# Stepwise changes to a nanobody designed against a Digenea MH1 domain-containing protein

Target, an MH1 domain-containing protein from Digenea: MLDVNARCSTSTEFNYPALNGSLGWKQGDEEGKWAQKAIETLVKKLKKRKGVLESLQYALTHPNEPSECVTIPRSLDGRIQVSHRKGFPHVIYCRVWRWPDLQTHHELRSVESCKVPFNSKEPEVCINPYHYMRIDYPGM

Starting nanobody, numbered sequentially along the chain: QVQLQESGGGLVQAGGSLRLSCAASGNTDSIDEMGWYRQAPGKEREFVAAILRGGDTSYADSVKGRFTISRDNAKNTVYLQMNSLKPEDTAVYYCASSSGKYWGQGTQVTVSS

All structures and outcomes below were computed predictions, not experimental measurements.

## 1. S58->N

Binder S58, in CDR2, hydrogen-bonded to target R109 and the backbone of S110, and lay against M133. Under S58->N, interaction with the target was predicted to be strongly disfavoured, and the swap was dropped. The variant could not be placed reliably. Asparagine may have been hard to accommodate with the surrounding residues as they then stood.

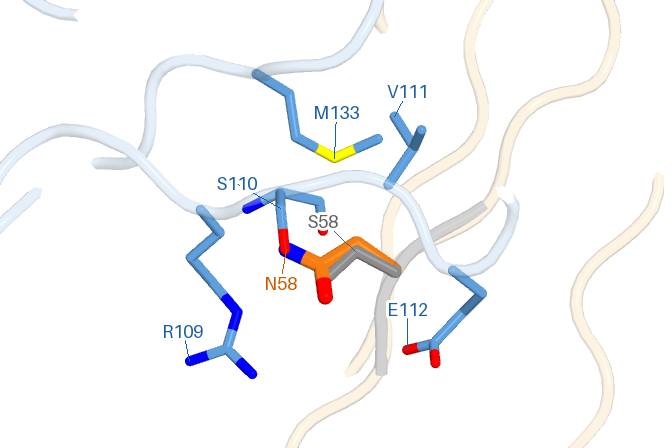
S58->N overlaid on the parent's pose near target R109, S110 and M133, with the old side chain gray, the new one orange and target residues blue. The close-ups each come from a single predicted structure, whose polar contacts are dashed; the text goes by what most predictions agree on, which may be fewer bonds.

## 2. D32->I and E33->I

In CDR1, D32 grazed target R98 and W99, while E33 formed a salt bridge with R98 and a hydrogen bond to the R134 backbone. According to the model, the pair likely diminished binding greatly, and neither swap was kept. No dependable pose emerged. Removing acidic groups near target arginines was a plausible cause, although the swaps could not be judged separately.

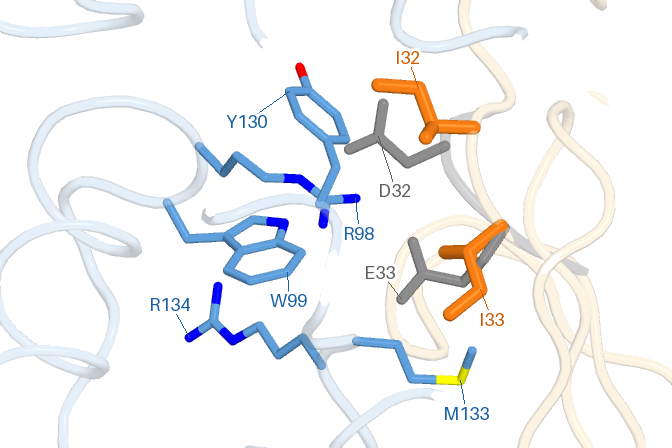
D32->I and E33->I overlaid on the parent's pose near target R98, W99 and R134.

## 3. L52->T

L52, in CDR2, rested against target V111 and M133. L52->T left the predicted hold on the target much looser and was discarded. The binding geometry became uncertain. Threonine, shorter and more polar, probably covered this hydrophobic patch poorly.

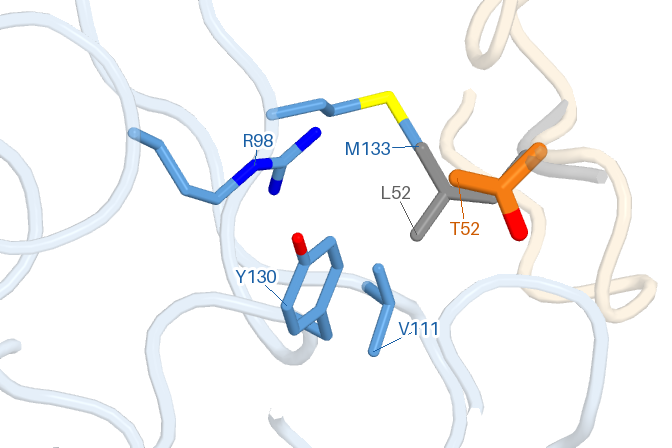
L52->T overlaid on the parent's pose near target V111 and M133.

## 4. R53->H

R53, in CDR2, lay against N64 in a target loop. The modelled interaction suffered with R53->H, so arginine stayed. Without a trustworthy pose, a loss of arginine's reach and flexibility was only a tentative explanation.

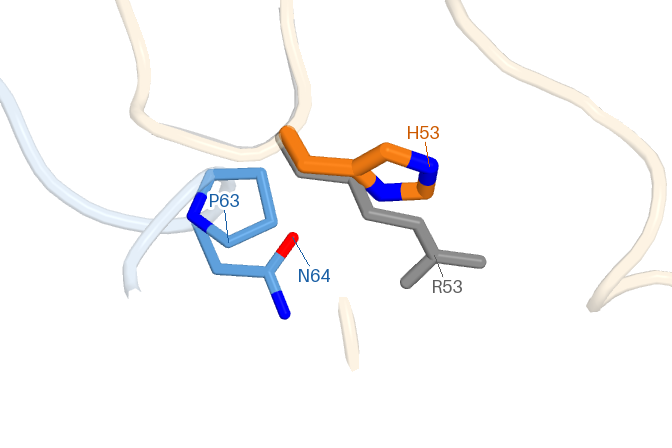
R53->H near target P63 and N64.

## 5. S99->H

S99, in CDR3, contacted target R134. S99->H strengthened predicted binding, and the variant became the parent sequence. Histidine touched both R134 and I135, suggesting that its ring covered surface beyond serine's reach. The gain came despite the loss of the salt bridge between binder E33 and target R98.

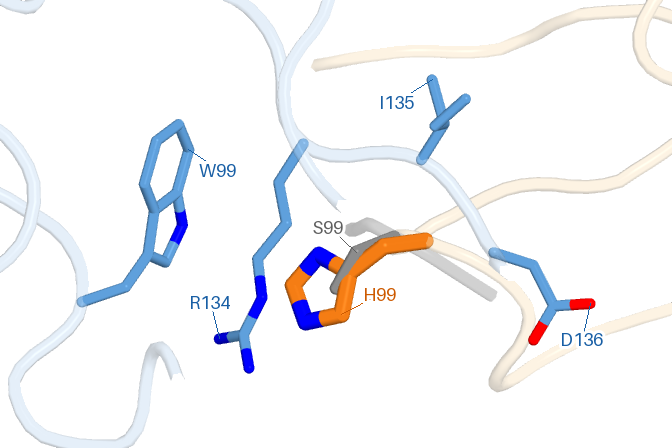
S99->H near target R134, I135 and D136.

## 6. L52->K

This step examined L52->K in CDR2, where leucine now leaned only on target M133. Predicted binding was sharply diminished, and leucine was retained. No reliable complex was obtained. As with threonine, the likely problem was polarity on a hydrophobic patch, here with a full positive charge.

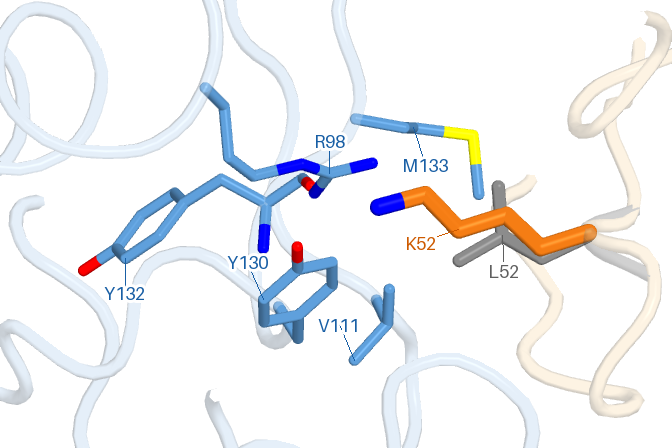
L52->K overlaid on the parent's pose near target R98, V111 and M133.

## 7. G54->L

G54, in CDR2, made only glancing contact with target N64. Under G54->L, interaction was predicted to be heavily disfavoured, and the swap was set aside. The variant had no well-defined pose, so the contacts offered no explanation.

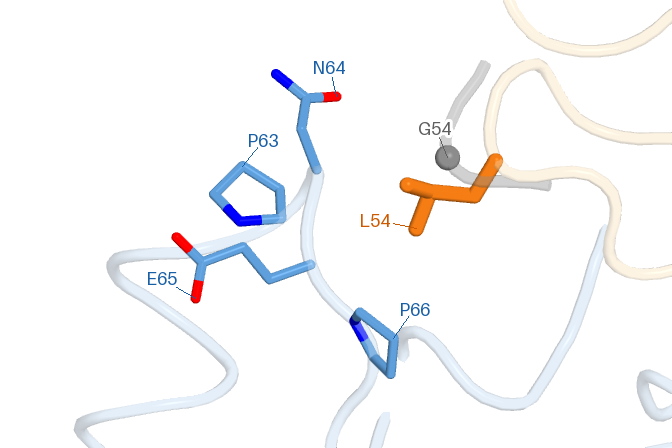
G54->L near target P63, N64 and E65.

## 8. H99->E

H99, in CDR3, lay against target R134 and I135. The model indicated that H99->E likely reduced binding severely, so histidine remained. The pose was unresolved. Although glutamate might have paired with R134, it probably lost the ring's packing and brought negative charge close to target D136.

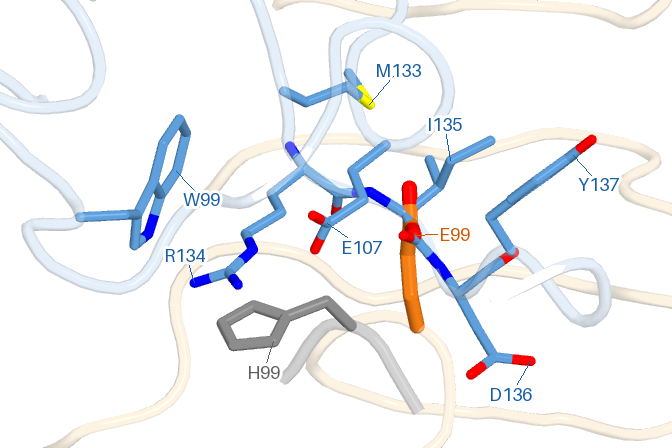
H99->E overlaid on the parent's pose near target R134, I135 and D136.

## 9. G54->I and Y59->H

In CDR2, G54 brushed target N64, while Y59 lay against E112 and hydrogen-bonded through its backbone to R109 and E112. Together the swaps left the predicted hold much tighter than in the parent sequence, and both were carried forward.

I54 settled against N64. H59 kept the earlier contacts and added a hydrogen bond to E112, as did binder T57. Binder K64 lost its salt bridge with E112 and came near the like-charged target R109. Added packing and hydrogen bonding may have outweighed these costs, but neither swap could be credited alone. Nor was it clear why isoleucine was accepted where leucine had not been.

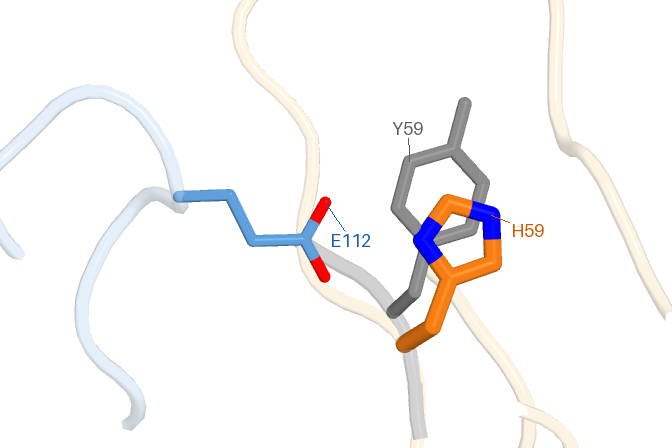
Y59->H beside target E112.

## 10. D56->G

D56, in CDR2, contacted target V111 and hydrogen-bonded to S113. The computed interaction benefited from D56->G, which joined the parent sequence.

Glycine only skimmed V111 and M133. Binder S58 gained packing against R109 but lost its bond to the S110 backbone, binder A50 lost contact with M133, and binder K64 no longer sat close to R109. Removing an acid near target E112, or freeing the backbone, may have let CDR2 settle more comfortably.

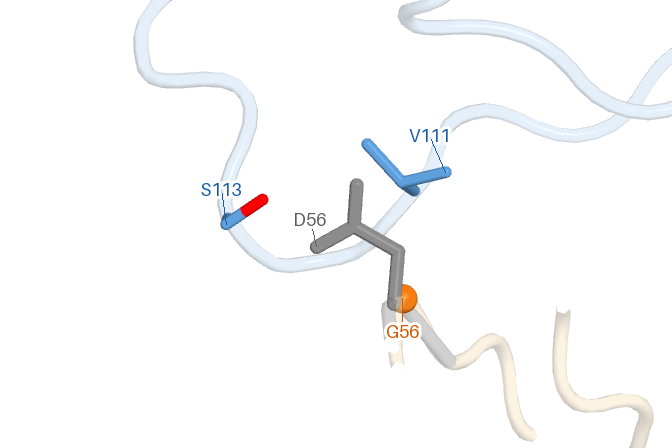
D56->G near target V111 and S113.

## 11. E33->F

By now E33, in CDR1, made only marginal contact with target R134. E33->F greatly weakened predicted binding and was rejected. Phenylalanine did pack against R134, while binder S58 traded its R109 packing for a bond to the S110 backbone. These shifts hardly explained so large a loss. Together with step 2, the result suggested that an acid suited the basic surroundings even without a salt bridge.

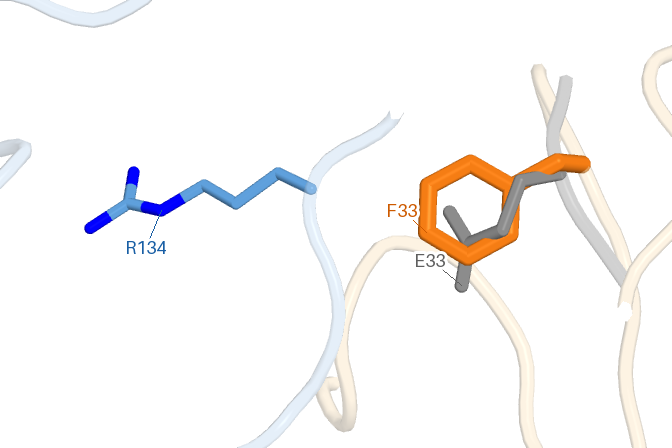
E33->F beside target R134.

## 12. S58->N

Here S58->N was examined in the current parent sequence, where this CDR2 serine hydrogen-bonded to target R109 and lay against R109 and M133. Predicted binding was essentially unaffected, and serine stayed.

Asparagine preserved those contacts and bonded to the S110 backbone, while binder H59 lost its backbone bond to R109, perhaps an even exchange. The contrast with step 1 suggested that the intervening swaps had made this position more tolerant.

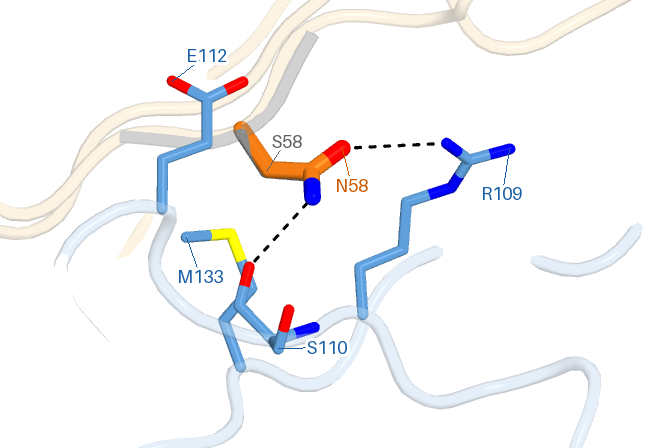
S58->N near target R109, S110 and M133.

## 13. H59->Y and H99->S

H59, in CDR2, hydrogen-bonded to target E112 and, through its backbone, to R109 and E112. H99, in CDR3, contacted R134 and I135. Under the double reversion, interaction was predicted to be strongly disfavoured, and both histidines were kept.

Y59 lay against E112 but retained only the backbone bond to it, and S99 gave up I135 while touching R134 and bonding to its backbone. Binder T57 lost its extra bond to E112, and binder S58 exchanged R109 packing for the S110 bond. Binder K64 regained its E112 salt bridge, evidently without compensating. Step 5 supported a role for H99, but each swap's share remained unknown.

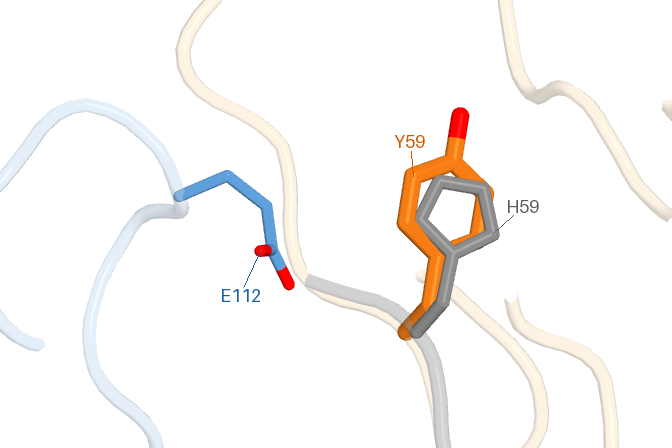
H59->Y beside target E112.

## 14. L52->A and T57->S

In CDR2, L52 rested on target M133, and T57 held E112 through a backbone-to-backbone hydrogen bond and a further hydrogen bond. With both shortened, the model indicated that binding was likely diminished, and the pair was dropped.

A52 still touched M133, joined by binder A50, but S57 kept only the backbone bond. Binder S58 lost its packing on R109 and M133, and framework R45 lost its salt bridge with target D136. The smaller side chains may have loosened the fit more widely, though neither was tested alone.

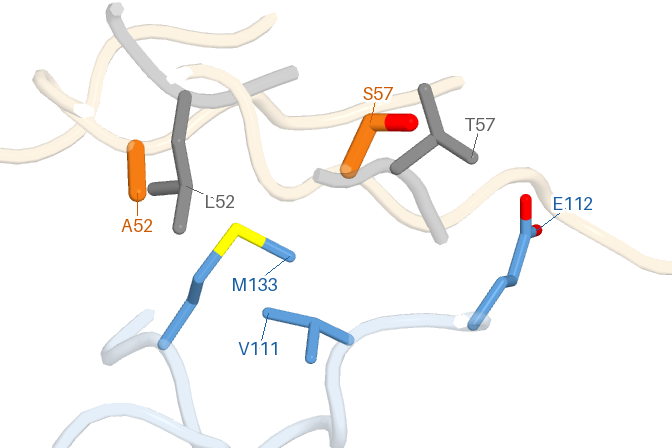
L52->A and T57->S near target V111, E112 and M133.

## 15. S58->E

S58, in CDR2, hydrogen-bonded to target R109 and contacted R109 and M133. S58->E left the predicted hold far looser and was not adopted. No credible pose was found. Despite the nearby arginine, glutamate was probably too long, or its charge unwelcome beside M133 and E112.

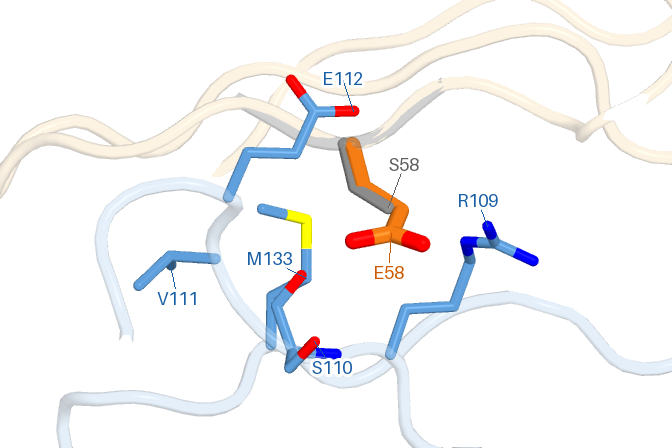
S58->E overlaid on the parent's pose near target R109, E112 and M133.

## Final design and the target's preferences

The best design, from step 10, carried G54->I, D56->G, Y59->H and S99->H. It had a confidently modelled interface and was predicted to bind far better than the starting nanobody.

Final sequence: QVQLQESGGGLVQAGGSLRLSCAASGNTDSIDEMGWYRQAPGKEREFVAAILRIGGTSHADSVKGRFTISRDNAKNTVYLQMNSLKPEDTAVYYCASSHGKYWGQGTQVTVSS

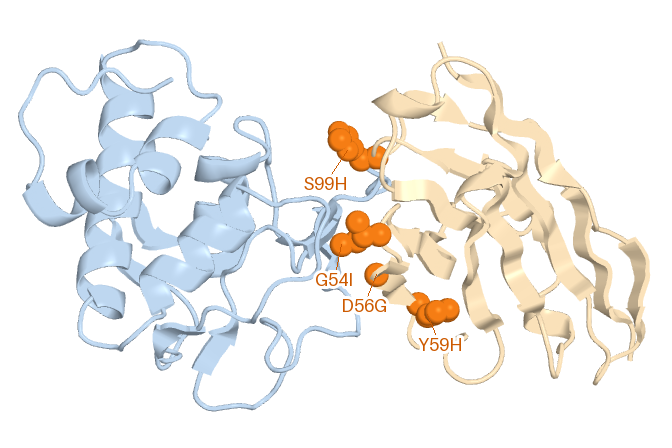
The final complex, with the target pale blue, the binder pale orange and side chains differing from the start as orange spheres.

The predictions favoured a CDR2 with hydrophobic L52 against target M133, small, neutral S58 at R109, and T57 and H59 hydrogen-bonding to E112. I54, beside target N64, was favoured only in combination with H59. Glycine was preferred to aspartate at binder position 56, and arginine to histidine at 53. In CDR3, the H99 ring suited target R134 and I135. The binder's framework, never varied, supplied F47 against R109 and I135, and Y37, R45 and W103 around D136.

The predictions argued against threonine or lysine at binder position 52, glutamate at 58 or 99, leucine alone at 54, and hydrophobic replacements for E33. Asparagine at 58 was at best neutral, and only once other positions had changed.